Mutating a minibinder against an AIG2-like domain protein

The target was a gamma-glutamylcyclotransferase AIG2-like domain-containing protein: MKNKLYIAYGSNLNLPQMAHRCPSAKVVGASEIKDYALLFRGGRSGAVATVEPCEGSSVPVLLWNITPRDEQALDVYEGYPSFYEKQSMELPLDDRTVSAMVYVMTPGHRLGYPSDYYYNTIREGYETAGFDTAVLEQAVDYTEQLMESEPEPEQQSLFGFGGLKWW

The starting binder had this sequence: QELSEEELERIKAREKAAELFAEAYEALERFKENGDIEEFISRFSKVIKYARENASYFEEDEKDIYSAQLYSLDDAGVDIKEERKRQ

Every structure and every change in binding described here was predicted by computation rather than measured.

The first candidate, E60Q/K63F in the binder's third helix, left predicted affinity about the same. Residue 60 still lay against target Y117, and residue 63 against target W167, so neither contact seemed to need a charge. The starting sequence remained the working design.

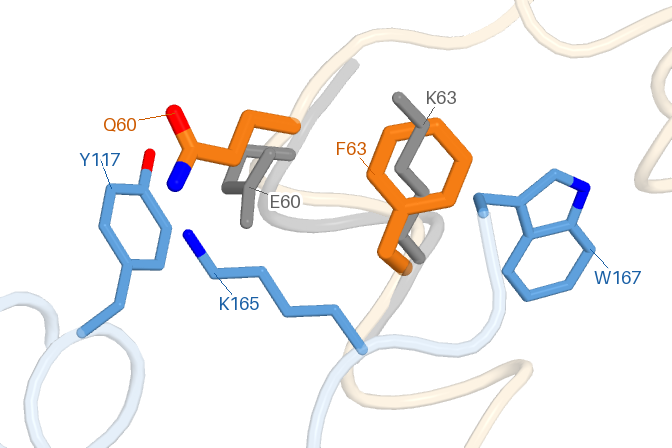
Binder mutations E60Q/K63F near target Y117 and W167, with old side chains gray, new ones orange and target residues blue. Here and below, any dashes link polar atoms that lie close in one sampled model; some don't hold up in repeat predictions, and the text doesn't count them.

A22N/D61G/D79Q outperformed it in silico and became the working design. In helix 3, D61 gave up a salt bridge to target R21, leaving a glycine that only grazed that region, and D79 lost its bridge to target R110. In helix 1, N22 just reached target S82. The contacts did not explain the gain, though the two bridges were evidently dispensable.

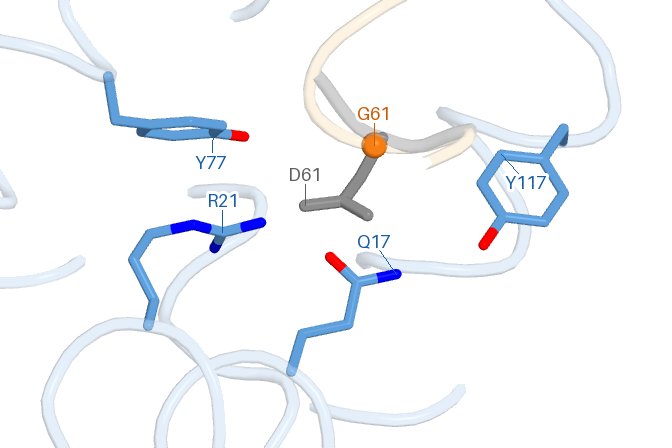
D61G beside target Q17, R21, Y77 and Y117.

With K63E/D64L/S67Y, all in helix 3, predicted affinity fell sharply. E63 leaned more fully on target W167, and L64 added target Y117 to its contact with Y118. However, tyrosine at 67 lost the serine's hydrogen bond to target W166 and its contact with W167. A bulky ring may have suited that spot poorly.

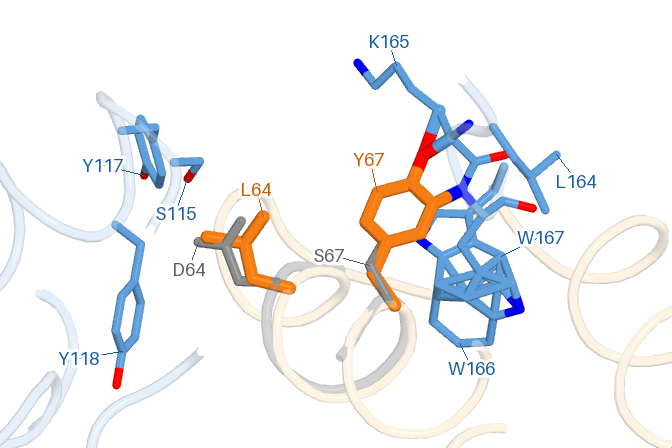
D64L/S67Y near target Y117, Y118, W166 and W167.

R52F/K63Q was a poorer predicted binder than the working design. R52, in helix 2, had rested against target W166 while hydrogen bonding to the backbone of target K165. Phenylalanine kept the packing but could not make that bond, a loss that Q63's new backbone hydrogen bond to W166 apparently did not offset.

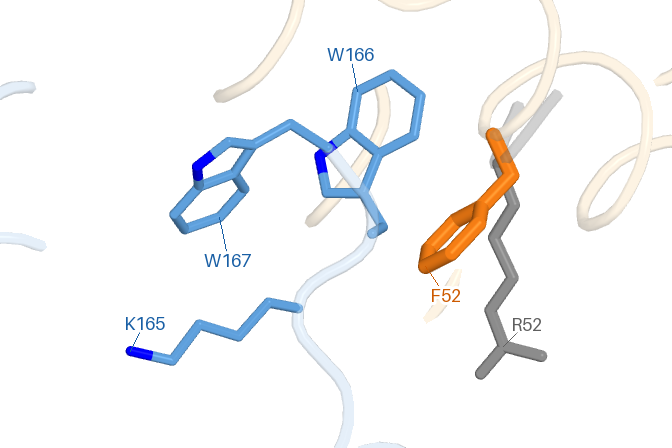
R52F beside target K165, W166 and W167.

S67T/E82Q was predicted to be advantageous, and both mutations were carried forward. Threonine stayed small and polar, with its hydrogen bond going to target W167 instead of W166. Near the binder's C-terminus, Q82 lost a bond to the backbone of target Q155 but kept the one to E154, without placing a negative charge beside that glutamate. Relief of repulsion was plausible, although either mutation could have been responsible.

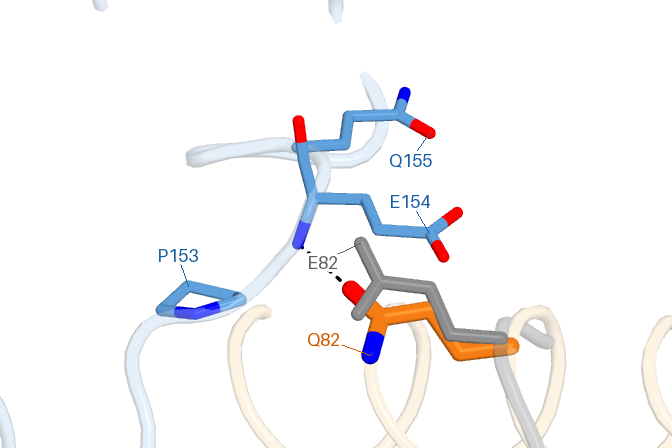
E82Q beside target P153, E154 and Q155.

R52V/A68P/Q82L scored far below the new working design in the predictions, and the complex could not be modelled reliably. Valine and leucine lacked the polar groups with which R52 and Q82 had bonded to target backbone. Proline probably also disrupted helix 3 where A68 had nestled against target V48 and F83.

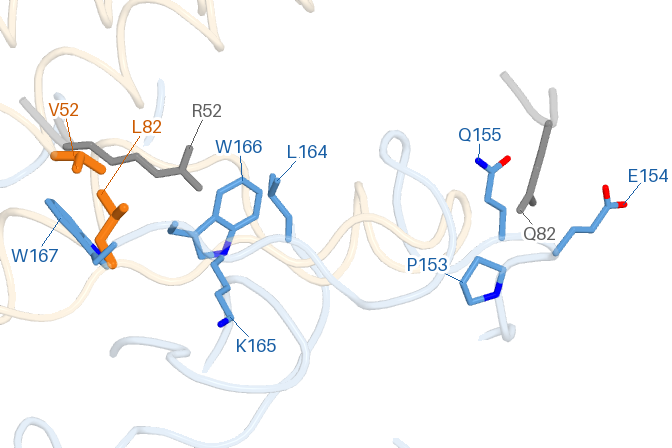
R52V/Q82L laid onto the earlier design's pose, near target E154, K165 and W166.

A18Q/A68K was predicted to be severely damaging. Q18, in helix 1, gained packing against target V76 and a hydrogen bond to the backbone of Y80. Lysine at 68, however, lost target F83 and stretched toward G46 and Y118, suggesting that a long, charged side chain did not fit the alanine's niche.

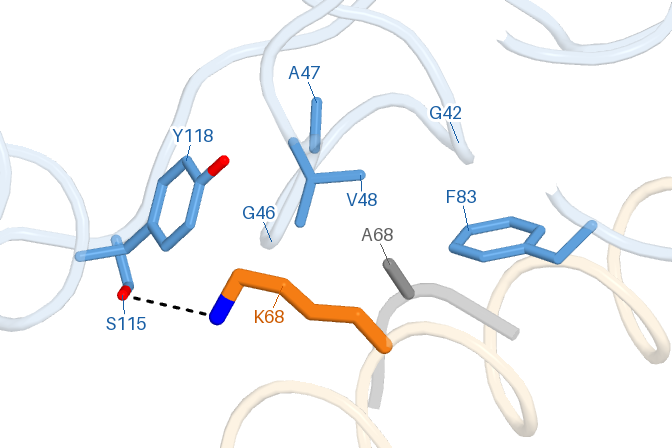
A68K among target G46, V48, F83 and Y118.

The next candidate, R52D/Y66E, underperformed in silico. The short aspartate hardly reached target W166 and lost the arginine's bonds to the backbone of K165 and W166. In helix 3, E66 still met target W167, though without an aromatic ring. As with R52F, losing a long hydrogen bond donor was a possible cause.

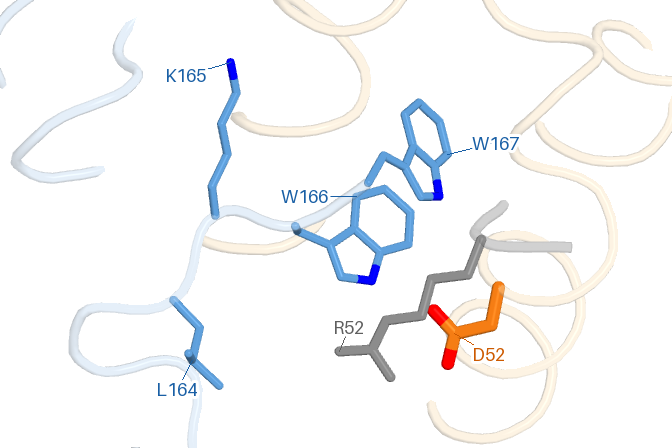
R52D beside target K165, W166 and W167.

Predicted affinity dropped steeply for R14E/E60L/V78I, which yielded no trustworthy placement on the target. Previously, R14 in helix 1 had brushed target H20 and V76, E60 had touched Y117, and V78 in helix 3 had sat against Q155, S157 and L158. The loss could not be traced to any one of the three.

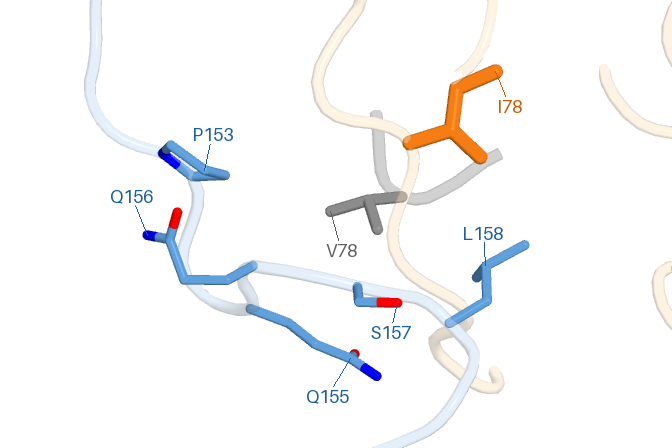
V78I laid onto the earlier design's pose, near target Q155, S157 and L158.

Q69E/L70K/V78A was a much poorer predicted binder, again with an uncertain binding mode. It put charges where Q69 had met target F83 and L70 had met W166, and shortened the side chain facing L158. Burying charge against aromatic rings is often costly and may have been so here.

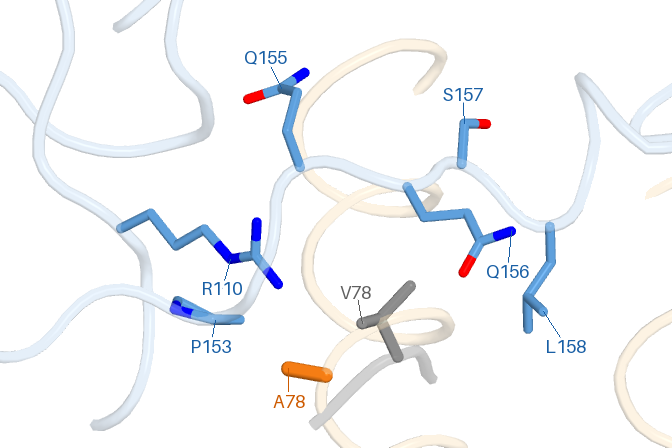
V78A near target Q155, S157 and L158.

For E60Q/Y71N, predicted affinity rose, making this the working design. Q60 stayed against target Y117. In helix 3, Y71 had lain across target G43, S45 and W166 with a hydrogen bond to S45. The smaller asparagine bonded to the backbone of G42 and S45 and also to W166, its amide well suited to a glycine-rich loop with accessible backbone. Since E60Q had appeared earlier in a neutral pair, Y71N was the likelier contributor, though it was not tested alone.

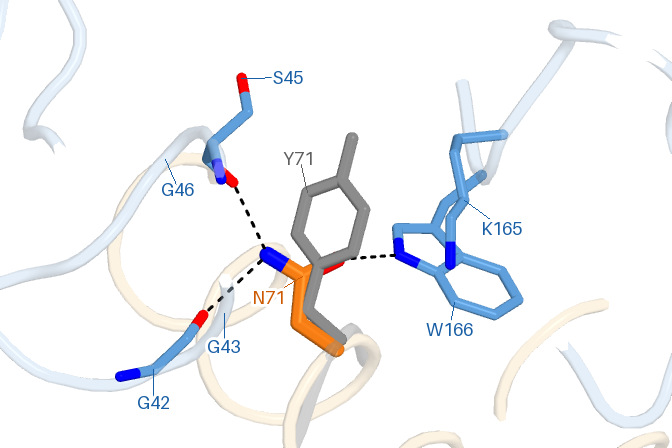
Y71N beside target G42, G43, S45 and W166.

Y25W/S42A/E62Q was predicted to be tolerated, without improving on the working design. W25 in helix 1 extended from target S82 to H109, Q62 in helix 3 added a hydrogen bond to the backbone of target Y77, and binder position 42 stayed out of the interface. The extra contacts brought no evident benefit, and the mutations were not kept.

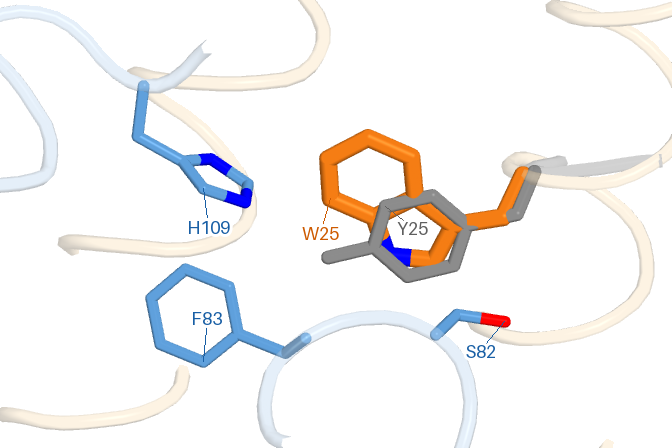
Y25W near target S82, F83 and H109.

I41Y/A68S scored level with the working design in silico and was also set aside. Y41 in helix 2 reached target L158. Serine at 68 kept the alanine's contacts with target V48 and F83 and hydrogen bonded to the backbone of R41 and G42, so the niche apparently had room for a hydroxyl.

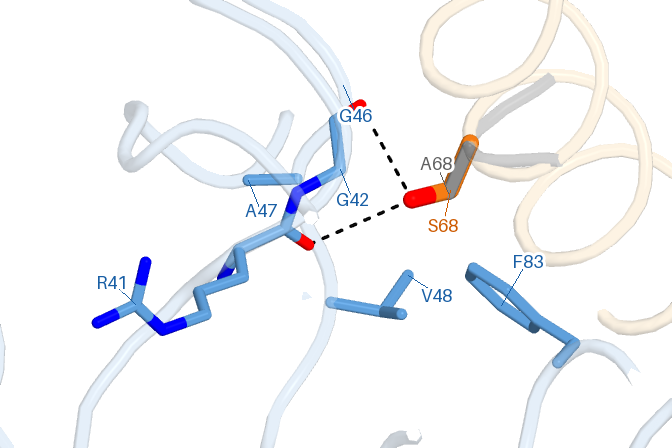
A68S among target R41, G42, V48 and F83.

A18V/A68Y/L70V underperformed by a wide margin in silico. V18 settled against target V76, but Y68 left target G42 and spread toward G46 and Y118, much as lysine had. V70 traded target W166 for L164, and binder F44 and I48 lost W166 too. Crowding at 68 and poorer packing around the tryptophan were both plausible causes.

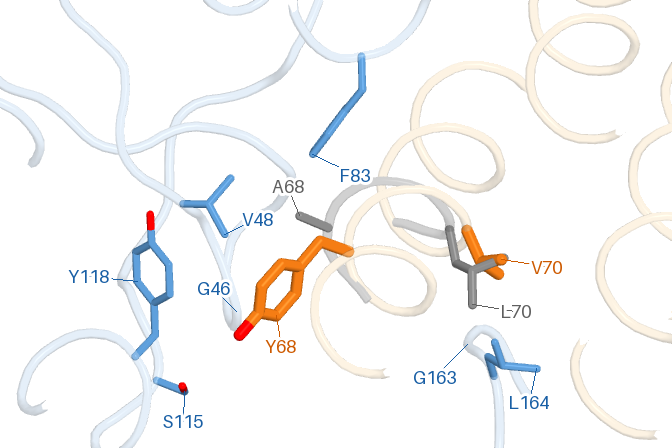
A68Y/L70V near target V48, F83, Y118 and L164.

E15M/T67Y/Q69F gave a poorer predicted binder. M15 in helix 1 remained at the fringe near target V76, and F69 met target F83 as the glutamine had. Y67 touched target G46, W166 and W167 but lost the threonine's hydrogen bond, again suggesting that a small hydroxyl side chain suited this position better.

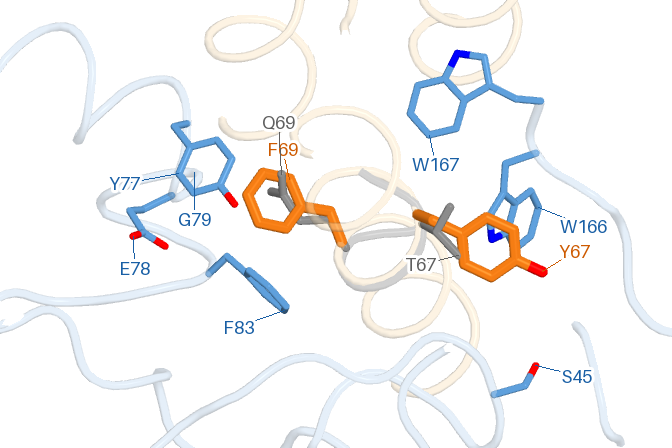
T67Y/Q69F near target F83, W166 and W167.

Predicted affinity was essentially unchanged by N22Q/F44Y, which was not adopted. The longer Q22 formed a hydrogen bond to target S82, while Y44 in helix 2 retained the phenylalanine's contacts with target F159 and W166. Either ring seemed able to serve there.

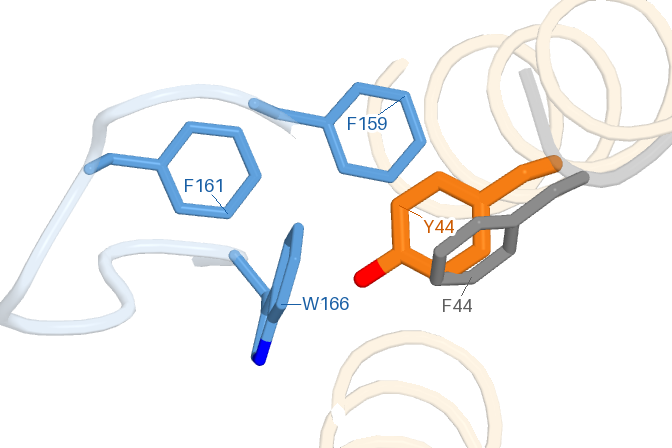
F44Y beside target F159, F161 and W166.

F40N/Q60S/A68M was predicted to be highly damaging, and no dependable arrangement of the complex emerged. It removed the helix 2 ring that had covered target L158, shortened the residue facing Y117, and put a long side chain into the niche by V48 and F83. Lost hydrophobic contact and crowding could each have contributed.

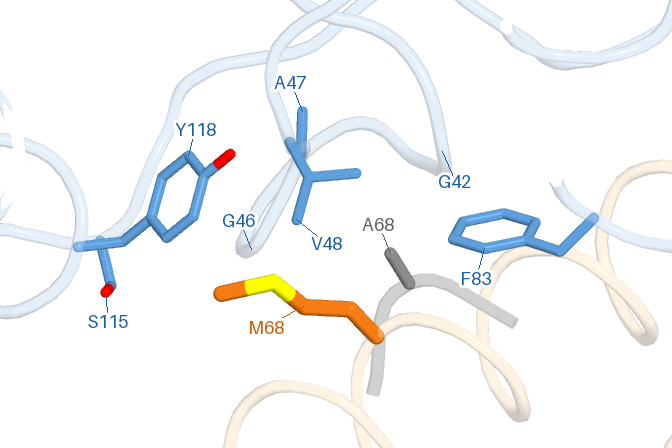
A68M among target G42, V48 and F83.

The best design overall carried A22N/E60Q/D61G/S67T/Y71N/D79Q/E82Q. It was a far better predicted binder than the start, with a confidently modelled interface and this sequence: QELSEEELERIKAREKAAELFNEAYEALERFKENGDIEEFISRFSKVIKYARENASYFEQGEKDIYTAQLNSLDDAGVQIKQERKRQ

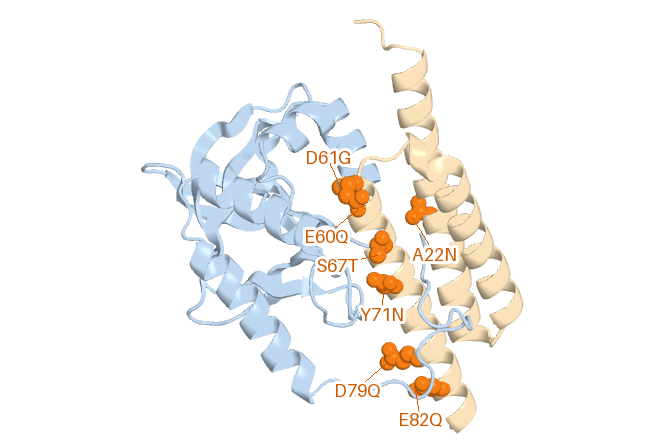
The final complex, with the target pale blue, the binder pale orange and side chains that differ from the start shown as orange spheres.

Overall, the predictions favored a binder that laid helix 3 against target V48, Y77, F83 and Y118 while helices 2 and 3 held the target's C-terminal tail. Binder I65 and A68 met V48 and F83, with alanine or serine fitting at 68. Hydrophobic F40, F44, I48 and L70 covered the tail's L158, F159 and W166, and V78 lay against L158. Tyrosine also served at 44.

The favored polar residues were asparagine at 71 for the target's G42–S45 loop, threonine at 67 for W167, arginine at 52 for the backbone of K165 and W166, and neutral glutamine at 82 beside E154. Binder D74, never mutated, bonded to target S157, L158 and K165. Salt bridges from binder positions 61 and 79 appeared unnecessary.

The predictions argued against proline or large residues at 68, tyrosine at 67, and replacing R52, L70 or V78. Because every candidate combined mutations, these preferences remained inferences from recurring patterns.